User: What are we starting from, and how does it sit?

Advisor: An antibody Fv against a RelE/ParE family toxin from a Chloroflexota bacterium.

Target: MSYRLGISSSAEREMRALSKDILQRIHQRISRLQEQPFAAGTRKLAGGSGYRVRVGDYRIIYVVDQADPAVTIVHVRHRREAYR

Starting design: VH: EVQLQQSGPELVQPGASVKISCKTSGYNFNSYDTHWVKQSHGKSLEWIGGILTYFDITSYKQSFKDKATLTVDKSSSTAYMELNSLTSEDSAVYYCATFSTLYWGQGTLVTVSA VL: DILLTQSPAILSVSPGERVSFSCRASQSVDDELHWFQQRINGSPRLLIEYATHSLSGIPSRFSGSGSGTDFTLTINSVESEDIADYYCQQTQDSPLTFGSGTKLEIK

In silico complex, binder last:
Amino acid sequence: MSYRLGISSSAEREMRALSKDILQRIHQRISRLQEQPFAAGTRKLAGGSGYRVRVGDYRIIYVVDQADPAVTIVHVRHRREAYR
Amino acid sequence: EVQLQQSGPELVQPGASVKISCKTSGYNFNSYDTHWVKQSHGKSLEWIGGILTYFDITSYKQSFKDKATLTVDKSSSTAYMELNSLTSEDSAVYYCATFSTLYWGQGTLVTVSA
Amino acid sequence: DILLTQSPAILSVSPGERVSFSCRASQSVDDELHWFQQRINGSPRLLIEYATHSLSGIPSRFSGSGSGTDFTLTINSVESEDIADYYCQQTQDSPLTFGSGTKLEIK
């Protein structure tokens, strides 16, 4: 079952700032999350309903609405960034 | 259900060009990638390039940079690949794929006659 | 470019046997290694993504293992419908690359 993809304004800006090669890898993982949003390698974020998956030194932060169904990408951030 | 329907087989002369279409349905075309893959006689799979439509980014394997041109028509949800200056080495089956090569078209046979 | 070396080129087994396909990468691809099946006259079909994760609808007899440079696809009890070519693909680095494939034959 494929989940509908949403990309927040913040995530879109963050993704467009990536190098072409990193963006391709990030988009690759996002495309597969839509088929398997809870696959191994995902981590439920503490204190919230969001999820995280790693791609190299980057983290994709997303939320899942199983009733829609939809996956919304909220942030794409380097692990060194101090953002919430 | 995601579907990718490719244009039919092509028999062409050396030096000509061919444009293969990949008409898609069952997903938001603008939110996903489209990749093109060559399969030569003898069953090698070789990535040609891809388009991240949402971000307007096209990438090519270096060996195909002067051979293939990838485009999309967002209004018809159709991806295209044009192959130019065809030689017998270009005879192959060509596939389009999406969702990071999860869903594939049926393939388009290109035969370049001597 | 990351070279994927598949071995052997041909596997010939009897129905019900366990079979393993090897894929070795020329450099680490972490878990970004995927397995495809291609039956004669068919399009490639994704079986296993990210080394170990089976796609929905893939028979449970298929499993994947490995990380880094050494990867294995296993069929724990081969069936006649499994006659096909099997390819690994990496997506760690551009250009995306495929292995040369392993042909599965049933005796």
């Amino acid at each position: 079952m494929s989940y509908r993809l949403g990309i927040s304004s913040s995530a879109e800006r963050e993704m467009r700032a990536l190098s072409k090669d990193i963006l391709q890898r990030i988009h690759q993982r996002i495309s597969r999350l839509q088929e398997q949003p809870f696959a191994a390698g995902t981590r439920k974020l503490a204190g919230g309903s969001g999820y995280r998956v790693r791609v190299g030194d980057y983290r994709i932060i997303y939320v899942v609405d199983q009733a829609d169904p939809a996956v919304t990408i909220v942030h794409v951030r380097h692990r060194r960034e101090a953002y919430r | 259900e995601v579907q990718l329907q490719q244009s039919g087989p092509e028999l062409v002369q050396p030096g000509a060009s061919v444009k293969i279409s990949c008409k898609t349905s069952g997903y938001n075309f603008n939110s996903y990638d489209t990749h093109w893959v060559k399969q030569s006689h003898g069953k090698s799979l070789e990535w040609i390039g891809g388009i991240l439509t949402y971000f307007d980014i096209t990438s090519y394997k270096q060996s195909f940079k002067d051979k293939a041109t990838l485009t999309v028509d967002k209004s018809s949800s159709t991806a295209y690949m044009e192959l130019n200056s065809l030689t017998s080495e270009d005879s192959a089956v060509y596939y389009c794929a999406t969702f990071s090569t999860l869903y594939w078209g049926q393939g388009t046979l290109v035969t370049v006659s001597a | 470019d990351i070279l994927l070396t598949q071995s052997p080129a041909i596997l010939s087994v009897s129905p019900g046997e366990r079979v393993s396909f090897s894929c070795r990468a020329s450099q680490s691809v972490d878990d970004e290694l995927h397995w495809f099946q291609q039956r004669i006259n068919g399009s490639p079909r994704l079986l296993i993504e990210y080394a170990t994760h089976s796609l929905s609808g893939i028979p449970s007899r298929f499993s994947g293992s490995g990380s880094g440079t050494d990867f294995t696809l296993t069929i724990n009890s081969v069936e006649s419908e499994d006659i096909a070519d099997y390819y690994c693909q990496q997506t760690q680095d551009s250009p995306l690359t495929f292995g040369s494939g392993t042909k599965l034959e049933i005796k």

All structures and outcomes here are computed, not measured. Numbering is sequential along each chain. Binder residues are marked HC (heavy chain) or LC (light chain), and unmarked residues are the target's.

The site is mostly helical. CDR-H2 covers Ile7, Met15, Leu23 and His27, CDR-H3 meets Gln28, Arg32 and Glu35, and the LC faces Arg25, Arg29 and Arg32. Each mutant is compared with the reference, the best design so far.

User: Does the binder attach better after LC Thr91 to Ser?

Advisor: No, it is predicted to attach about as before. This CDR-L3 threonine packs against Gln28, while serine, a methyl group smaller, only grazes Gln28 and Arg25. A new hydrogen bond from LC His34 to Gln28 may compensate. The reference stays.

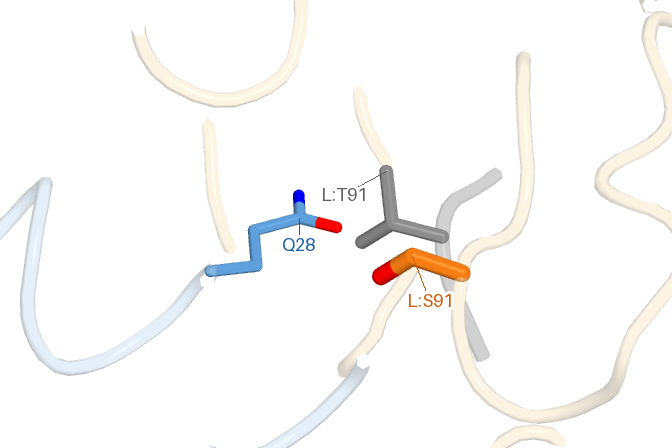
LC Thr91 to Ser beside Gln28, with the old side chain gray, the new one orange and target residues blue. Each close-up shows one of several predicted models, with close polar atoms joined by dashes; the description keeps to bonds found in a majority of the models.

User: Is it a worse binder after LC Tyr50 to Phe?

Advisor: Yes, it is predicted to bind worse, so tyrosine stays. Both rings lie against Arg29 and Arg32 from CDR-L2, so the contacts don't explain the drop. The hydroxyl may suit these polar surroundings.

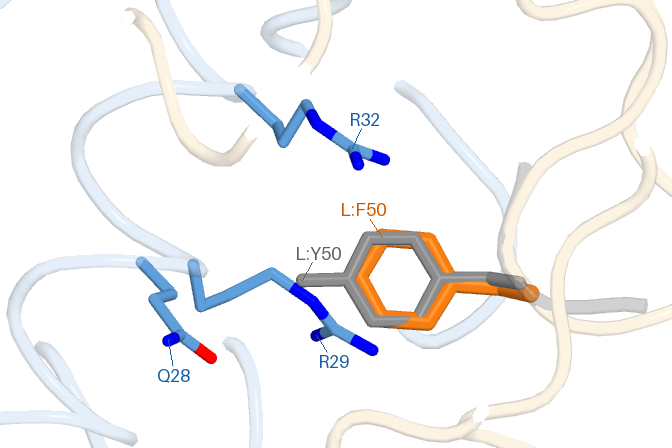
LC Tyr50 to Phe with Gln28, Arg29 and Arg32.

User: Would LC Gln92 to Tyr leave it binding any differently?

Advisor: Yes, more strongly in the prediction, and this mutant becomes the reference. The CDR-L3 backbone keeps its hydrogen bond to Arg25, while the side chain trades a hydrogen bond for packing on that arginine. An aromatic ring probably suits its long, flat-tipped side chain.

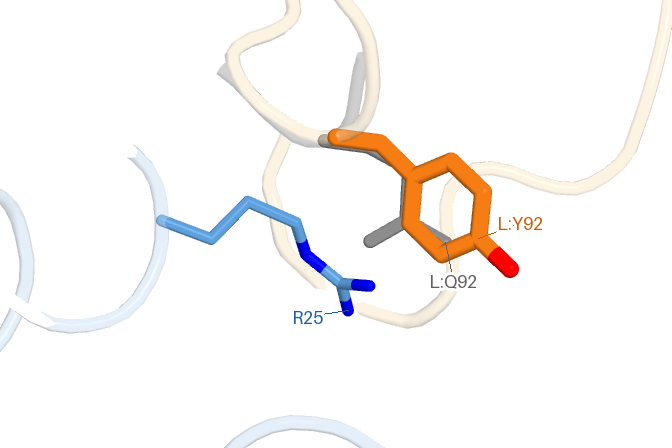
LC Gln92 to Tyr beside Arg25.

User: True or false: HC Ser31 to Asn with HC Asp33 to Arg would boost affinity.

Advisor: False; predicted affinity falls steeply, and both are dropped. In CDR-H1, HC Asn31 keeps the backbone hydrogen bond to His27, but HC Arg33 abandons the aspartate's packing on His27 to bond with Gln24. HC Leu52 also loses Leu23 and Gln24. The long arginine may disturb its neighbours, though neither mutation is tested alone.

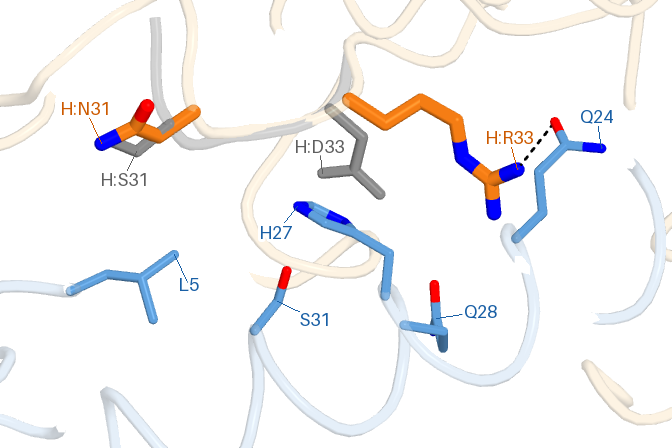
HC Asp33 to Arg and HC Ser31 to Asn with the target's Leu5, Gln24, His27, Gln28 and Ser31.

User: How does binding shift, if at all, with LC Leu96 to Tyr?

Advisor: Predicted binding hardly shifts, so leucine stays. It only brushes Gln28 from CDR-L3, and tyrosine adds just glancing contact with Gln24 and Arg25. Elsewhere, a salt bridge to Arg29 appears while CDR-H3 loses some contacts.

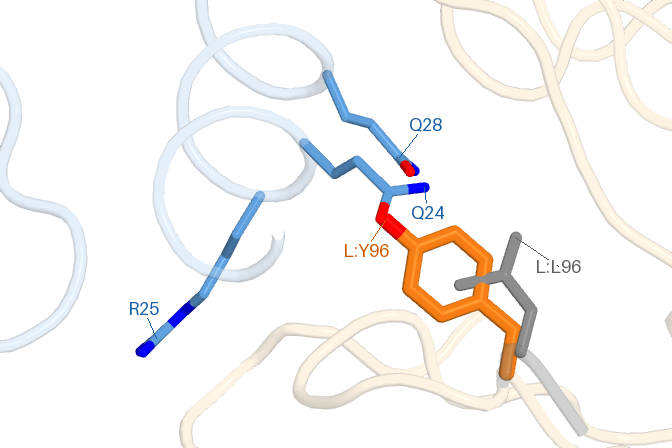
LC Leu96 to Tyr with Gln24, Arg25 and Gln28.

User: Does it attach better after HC Phe99 to Arg and LC Asp93 to Ser?

Advisor: Yes, it is predicted to attach better, and both join the reference. In CDR-H3, the phenylalanine packs on Glu35 and bonds to Arg32 through its backbone, whereas arginine forms a salt bridge with Glu35 and a hydrogen bond with Ser2. LC Ser93 makes no lasting contact but removes a negative charge near Asp21. Either charge change could be responsible.

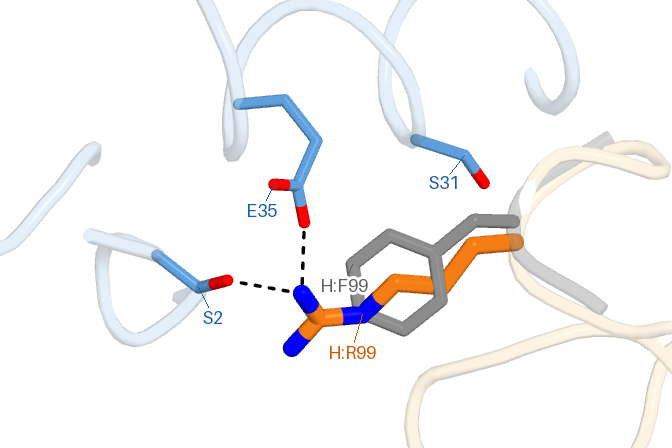
HC Phe99 to Arg with the target's Ser2, Ser31 and Glu35.

User: Is it a worse binder after HC Phe55 to Ser?

Advisor: Yes, it is predicted to bind far worse, so phenylalanine stays. This CDR-H2 ring nestles among Met15, Arg16, Leu23 and His27, while serine offers only a hydrogen bond to His27. That probably leaves a largely hydrophobic patch uncovered.

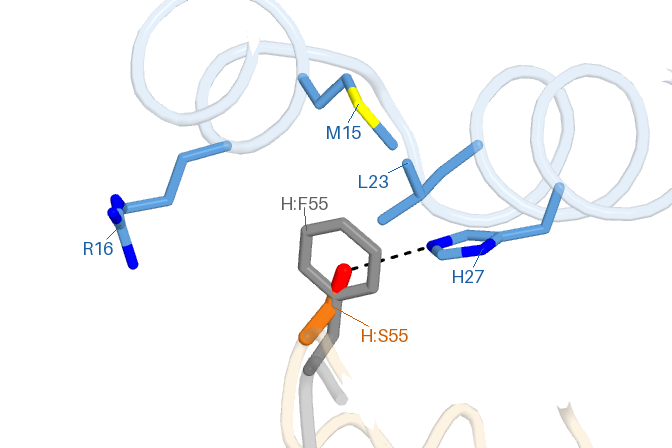
HC Phe55 to Ser with Met15, Arg16, Leu23 and His27.

User: Would its neighbour's mutation, HC Tyr54 to Phe, change binding?

Advisor: No, essentially no difference is predicted, and the reference holds. The ring still rests on Ile7 and Glu12. The hydrogen bond to Glu12 goes and a backbone bond to Arg16 appears, so the hydroxyl looks dispensable.

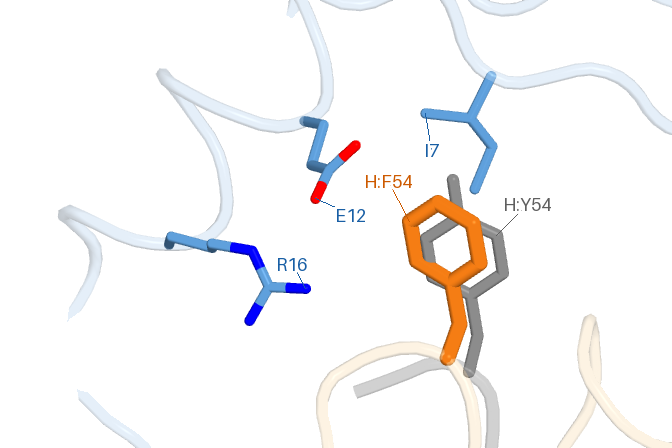
HC Tyr54 to Phe with Ile7, Glu12 and Arg16.

User: True or false: HC Tyr54 to His with LC Asp30 to Glu would raise affinity.

Advisor: False; predicted affinity stays level, and neither is kept. Histidine loses Ile7 but still packs and bonds with Glu12, and its backbone reaches Arg16. In CDR-L1, either acid forms a salt bridge with Arg25.

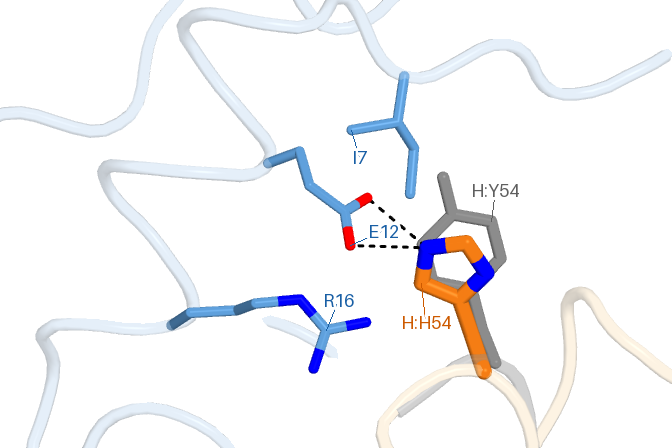
HC Tyr54 to His with Ile7, Glu12 and Arg16.

User: How does binding shift with HC Arg99 to Tyr and LC Tyr50 to Thr?

Advisor: It shifts sharply downward in the prediction, so both are discarded. HC Tyr99 loses the bonds to Ser2 and Glu35. LC Thr50 merely skims Arg29, where tyrosine bonds to its backbone and packs on both it and Arg32. Two sets of contacts vanish together, so the blame can't be divided.

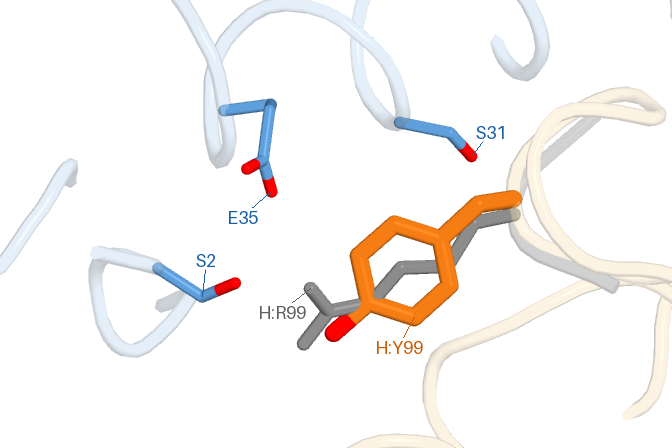
HC Arg99 to Tyr with the target's Ser2, Ser31 and Glu35.

User: Does it attach better after HC Arg99 to Gln alone?

Advisor: No, about as before by prediction, and arginine stays. Glutamine gives up the bonds to Ser2 and Glu35 and makes only light contact nearby. The salt bridge therefore seems optional, which hints that the LC mutations matter in the two pairs involving this position.

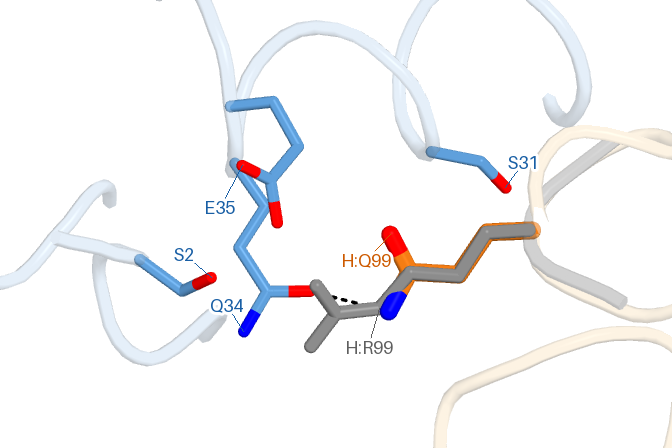
HC Arg99 to Gln with the target's Ser2, Ser31, Gln34 and Glu35.

User: Is it a worse binder after HC Ser100 to Leu?

Advisor: Yes, it is predicted to bind worse, so serine remains. Leucine still packs on Gln28 but cannot hydrogen-bond to it. LC Thr91 picks up such a bond, yet others to Arg29, Glu35 and Gln36 disappear. The bulk may crowd this CDR-H3 position.

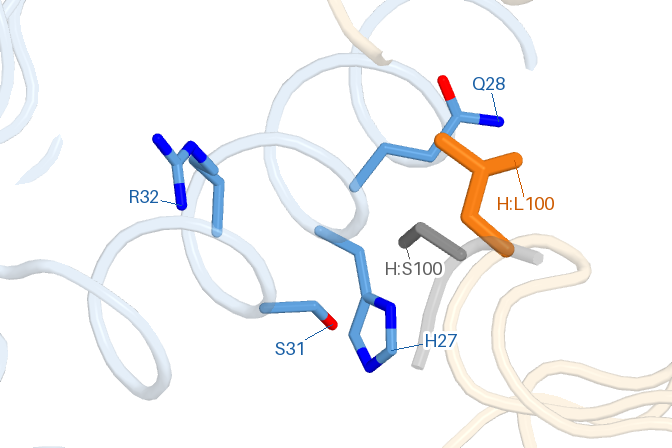
HC Ser100 to Leu with the target's His27, Gln28, Ser31 and Arg32.

User: Would HC Tyr32 to Arg with HC Tyr103 to Gly leave it binding differently?

Advisor: No, predicted binding is essentially unchanged, and neither is adopted. HC Tyr32 has no stable contact in the reference, while arginine there packs on Gln34 and pairs with Glu35. However, glycine loses HC Tyr103's hydrogen bond to Glu35, and HC Arg99 loses its salt bridge. Glu35 seems simply to change partners.

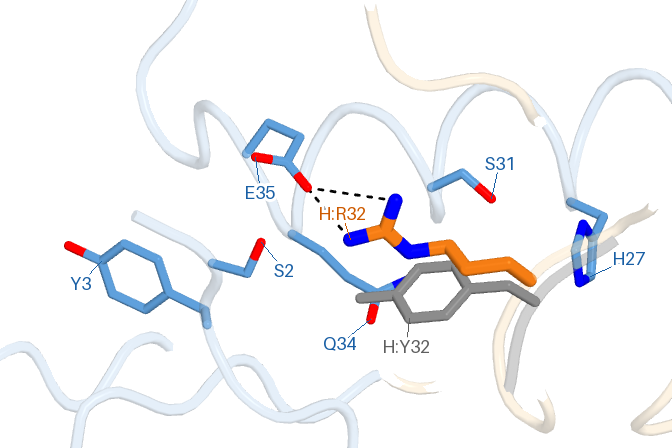
HC Tyr32 to Arg with the target's Ser2, Tyr3, His27, Ser31, Gln34 and Glu35.

User: True or false: LC Glu32 to Phe would boost affinity.

Advisor: True, predicted affinity goes up, and this is the new reference. The CDR-L1 glutamate's salt bridge to Arg25 is lost, but the ring packs on both Arg25 and Gln28. Covering these side chains appears to be worth more than the charge pair, though HC contacts also rearrange, with new bonds to Ser2, Gln34 and Glu35.

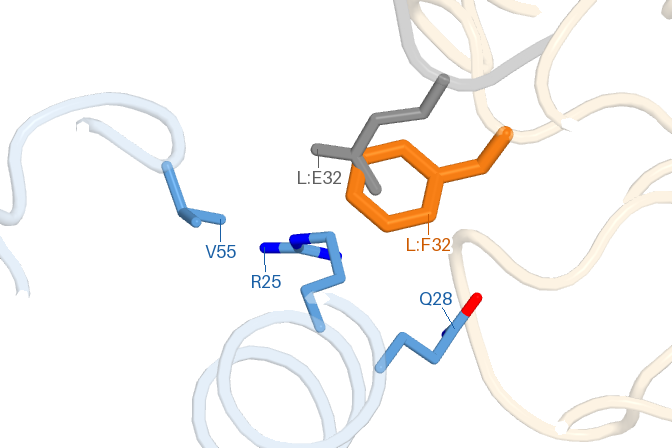
LC Glu32 to Phe with Arg25, Gln28 and Val55.

User: How does binding shift with LC His53 to Gln and LC Thr91 to Ser?

Advisor: No real shift is predicted, so the reference stands. Either residue at LC 53 sits at the fringe of Arg32. Serine preserves threonine's backbone bonds to Gln24 and Gln28 and its hydroxyl bond to Gln28.

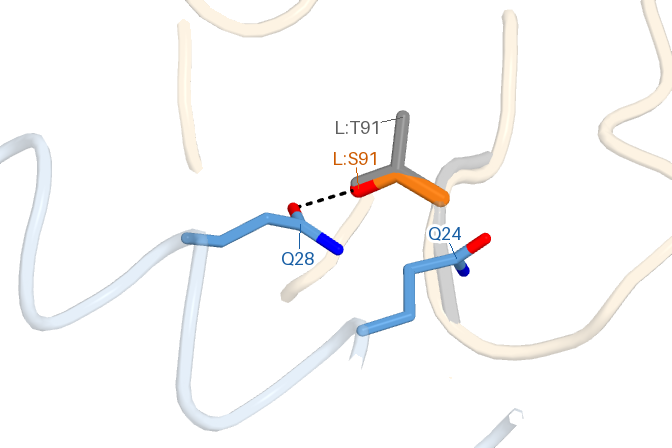
LC Thr91 to Ser with Gln24 and Gln28.

User: Does it attach better after HC Asp33 to Glu?

Advisor: No, it is predicted to attach much as before, and aspartate stays. Both acids pack on His27. The longer one adds a hydrogen bond to the target's Ser31, without evident benefit.

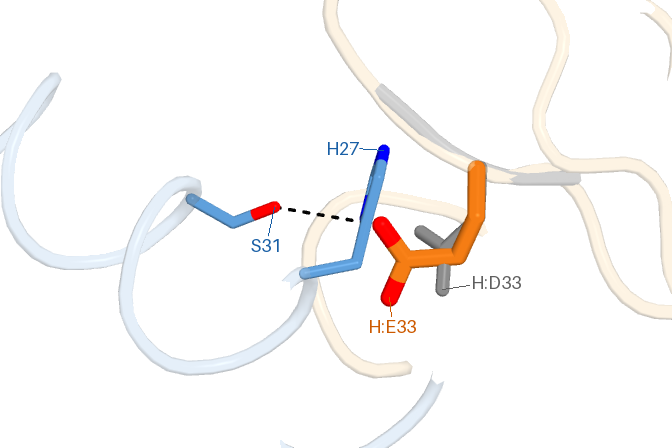
HC Asp33 to Glu with the target's His27 and Ser31.

User: Which design comes out best?

Advisor: The one carrying HC Phe99 to Arg, LC Glu32 to Phe, LC Gln92 to Tyr and LC Asp93 to Ser. It is predicted to bind far better than the start, with a confidently modelled interface in which LC Ser93 now hydrogen-bonds to Asp21.

Final design: VH: EVQLQQSGPELVQPGASVKISCKTSGYNFNSYDTHWVKQSHGKSLEWIGGILTYFDITSYKQSFKDKATLTVDKSSSTAYMELNSLTSEDSAVYYCATRSTLYWGQGTLVTVSA VL: DILLTQSPAILSVSPGERVSFSCRASQSVDDFLHWFQQRINGSPRLLIEYATHSLSGIPSRFSGSGSGTDFTLTINSVESEDIADYYCQQTYSSPLTFGSGTKLEIK

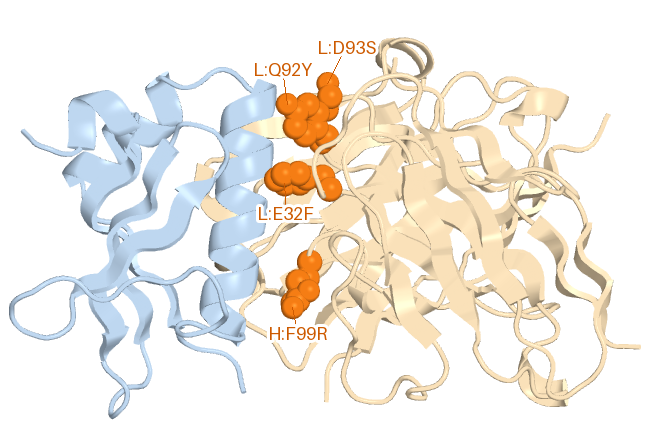
The whole final complex, with the target pale blue, the binder pale orange and side chains that differ from the start as orange spheres.

User: So what does this target want from a binder?

Advisor: The predictions favor aromatic rings in three places: HC Phe55 on the patch around Met15 and His27, LC Phe32 and LC Tyr92 against Arg25, and LC Tyr50, hydroxyl included, against Arg32. Near Gln28 they favor small hydroxyl-bearing residues, with serine at HC 100 and threonine or serine at LC 91.

Less certainly, they favor a neutral LC 93 beside Asp21 and an acid at HC 33 beside His27. HC 54 accepts several rings, and HC 99 does about as well with glutamine as with arginine.

They argue against a small polar residue at HC 55, phenylalanine at LC 50 and leucine at HC 100. Arginine at HC 33 and threonine at LC 50 are also suspect, though each appears only in a pair. An extra hydrogen bond or salt bridge is no guarantee of stronger predicted binding.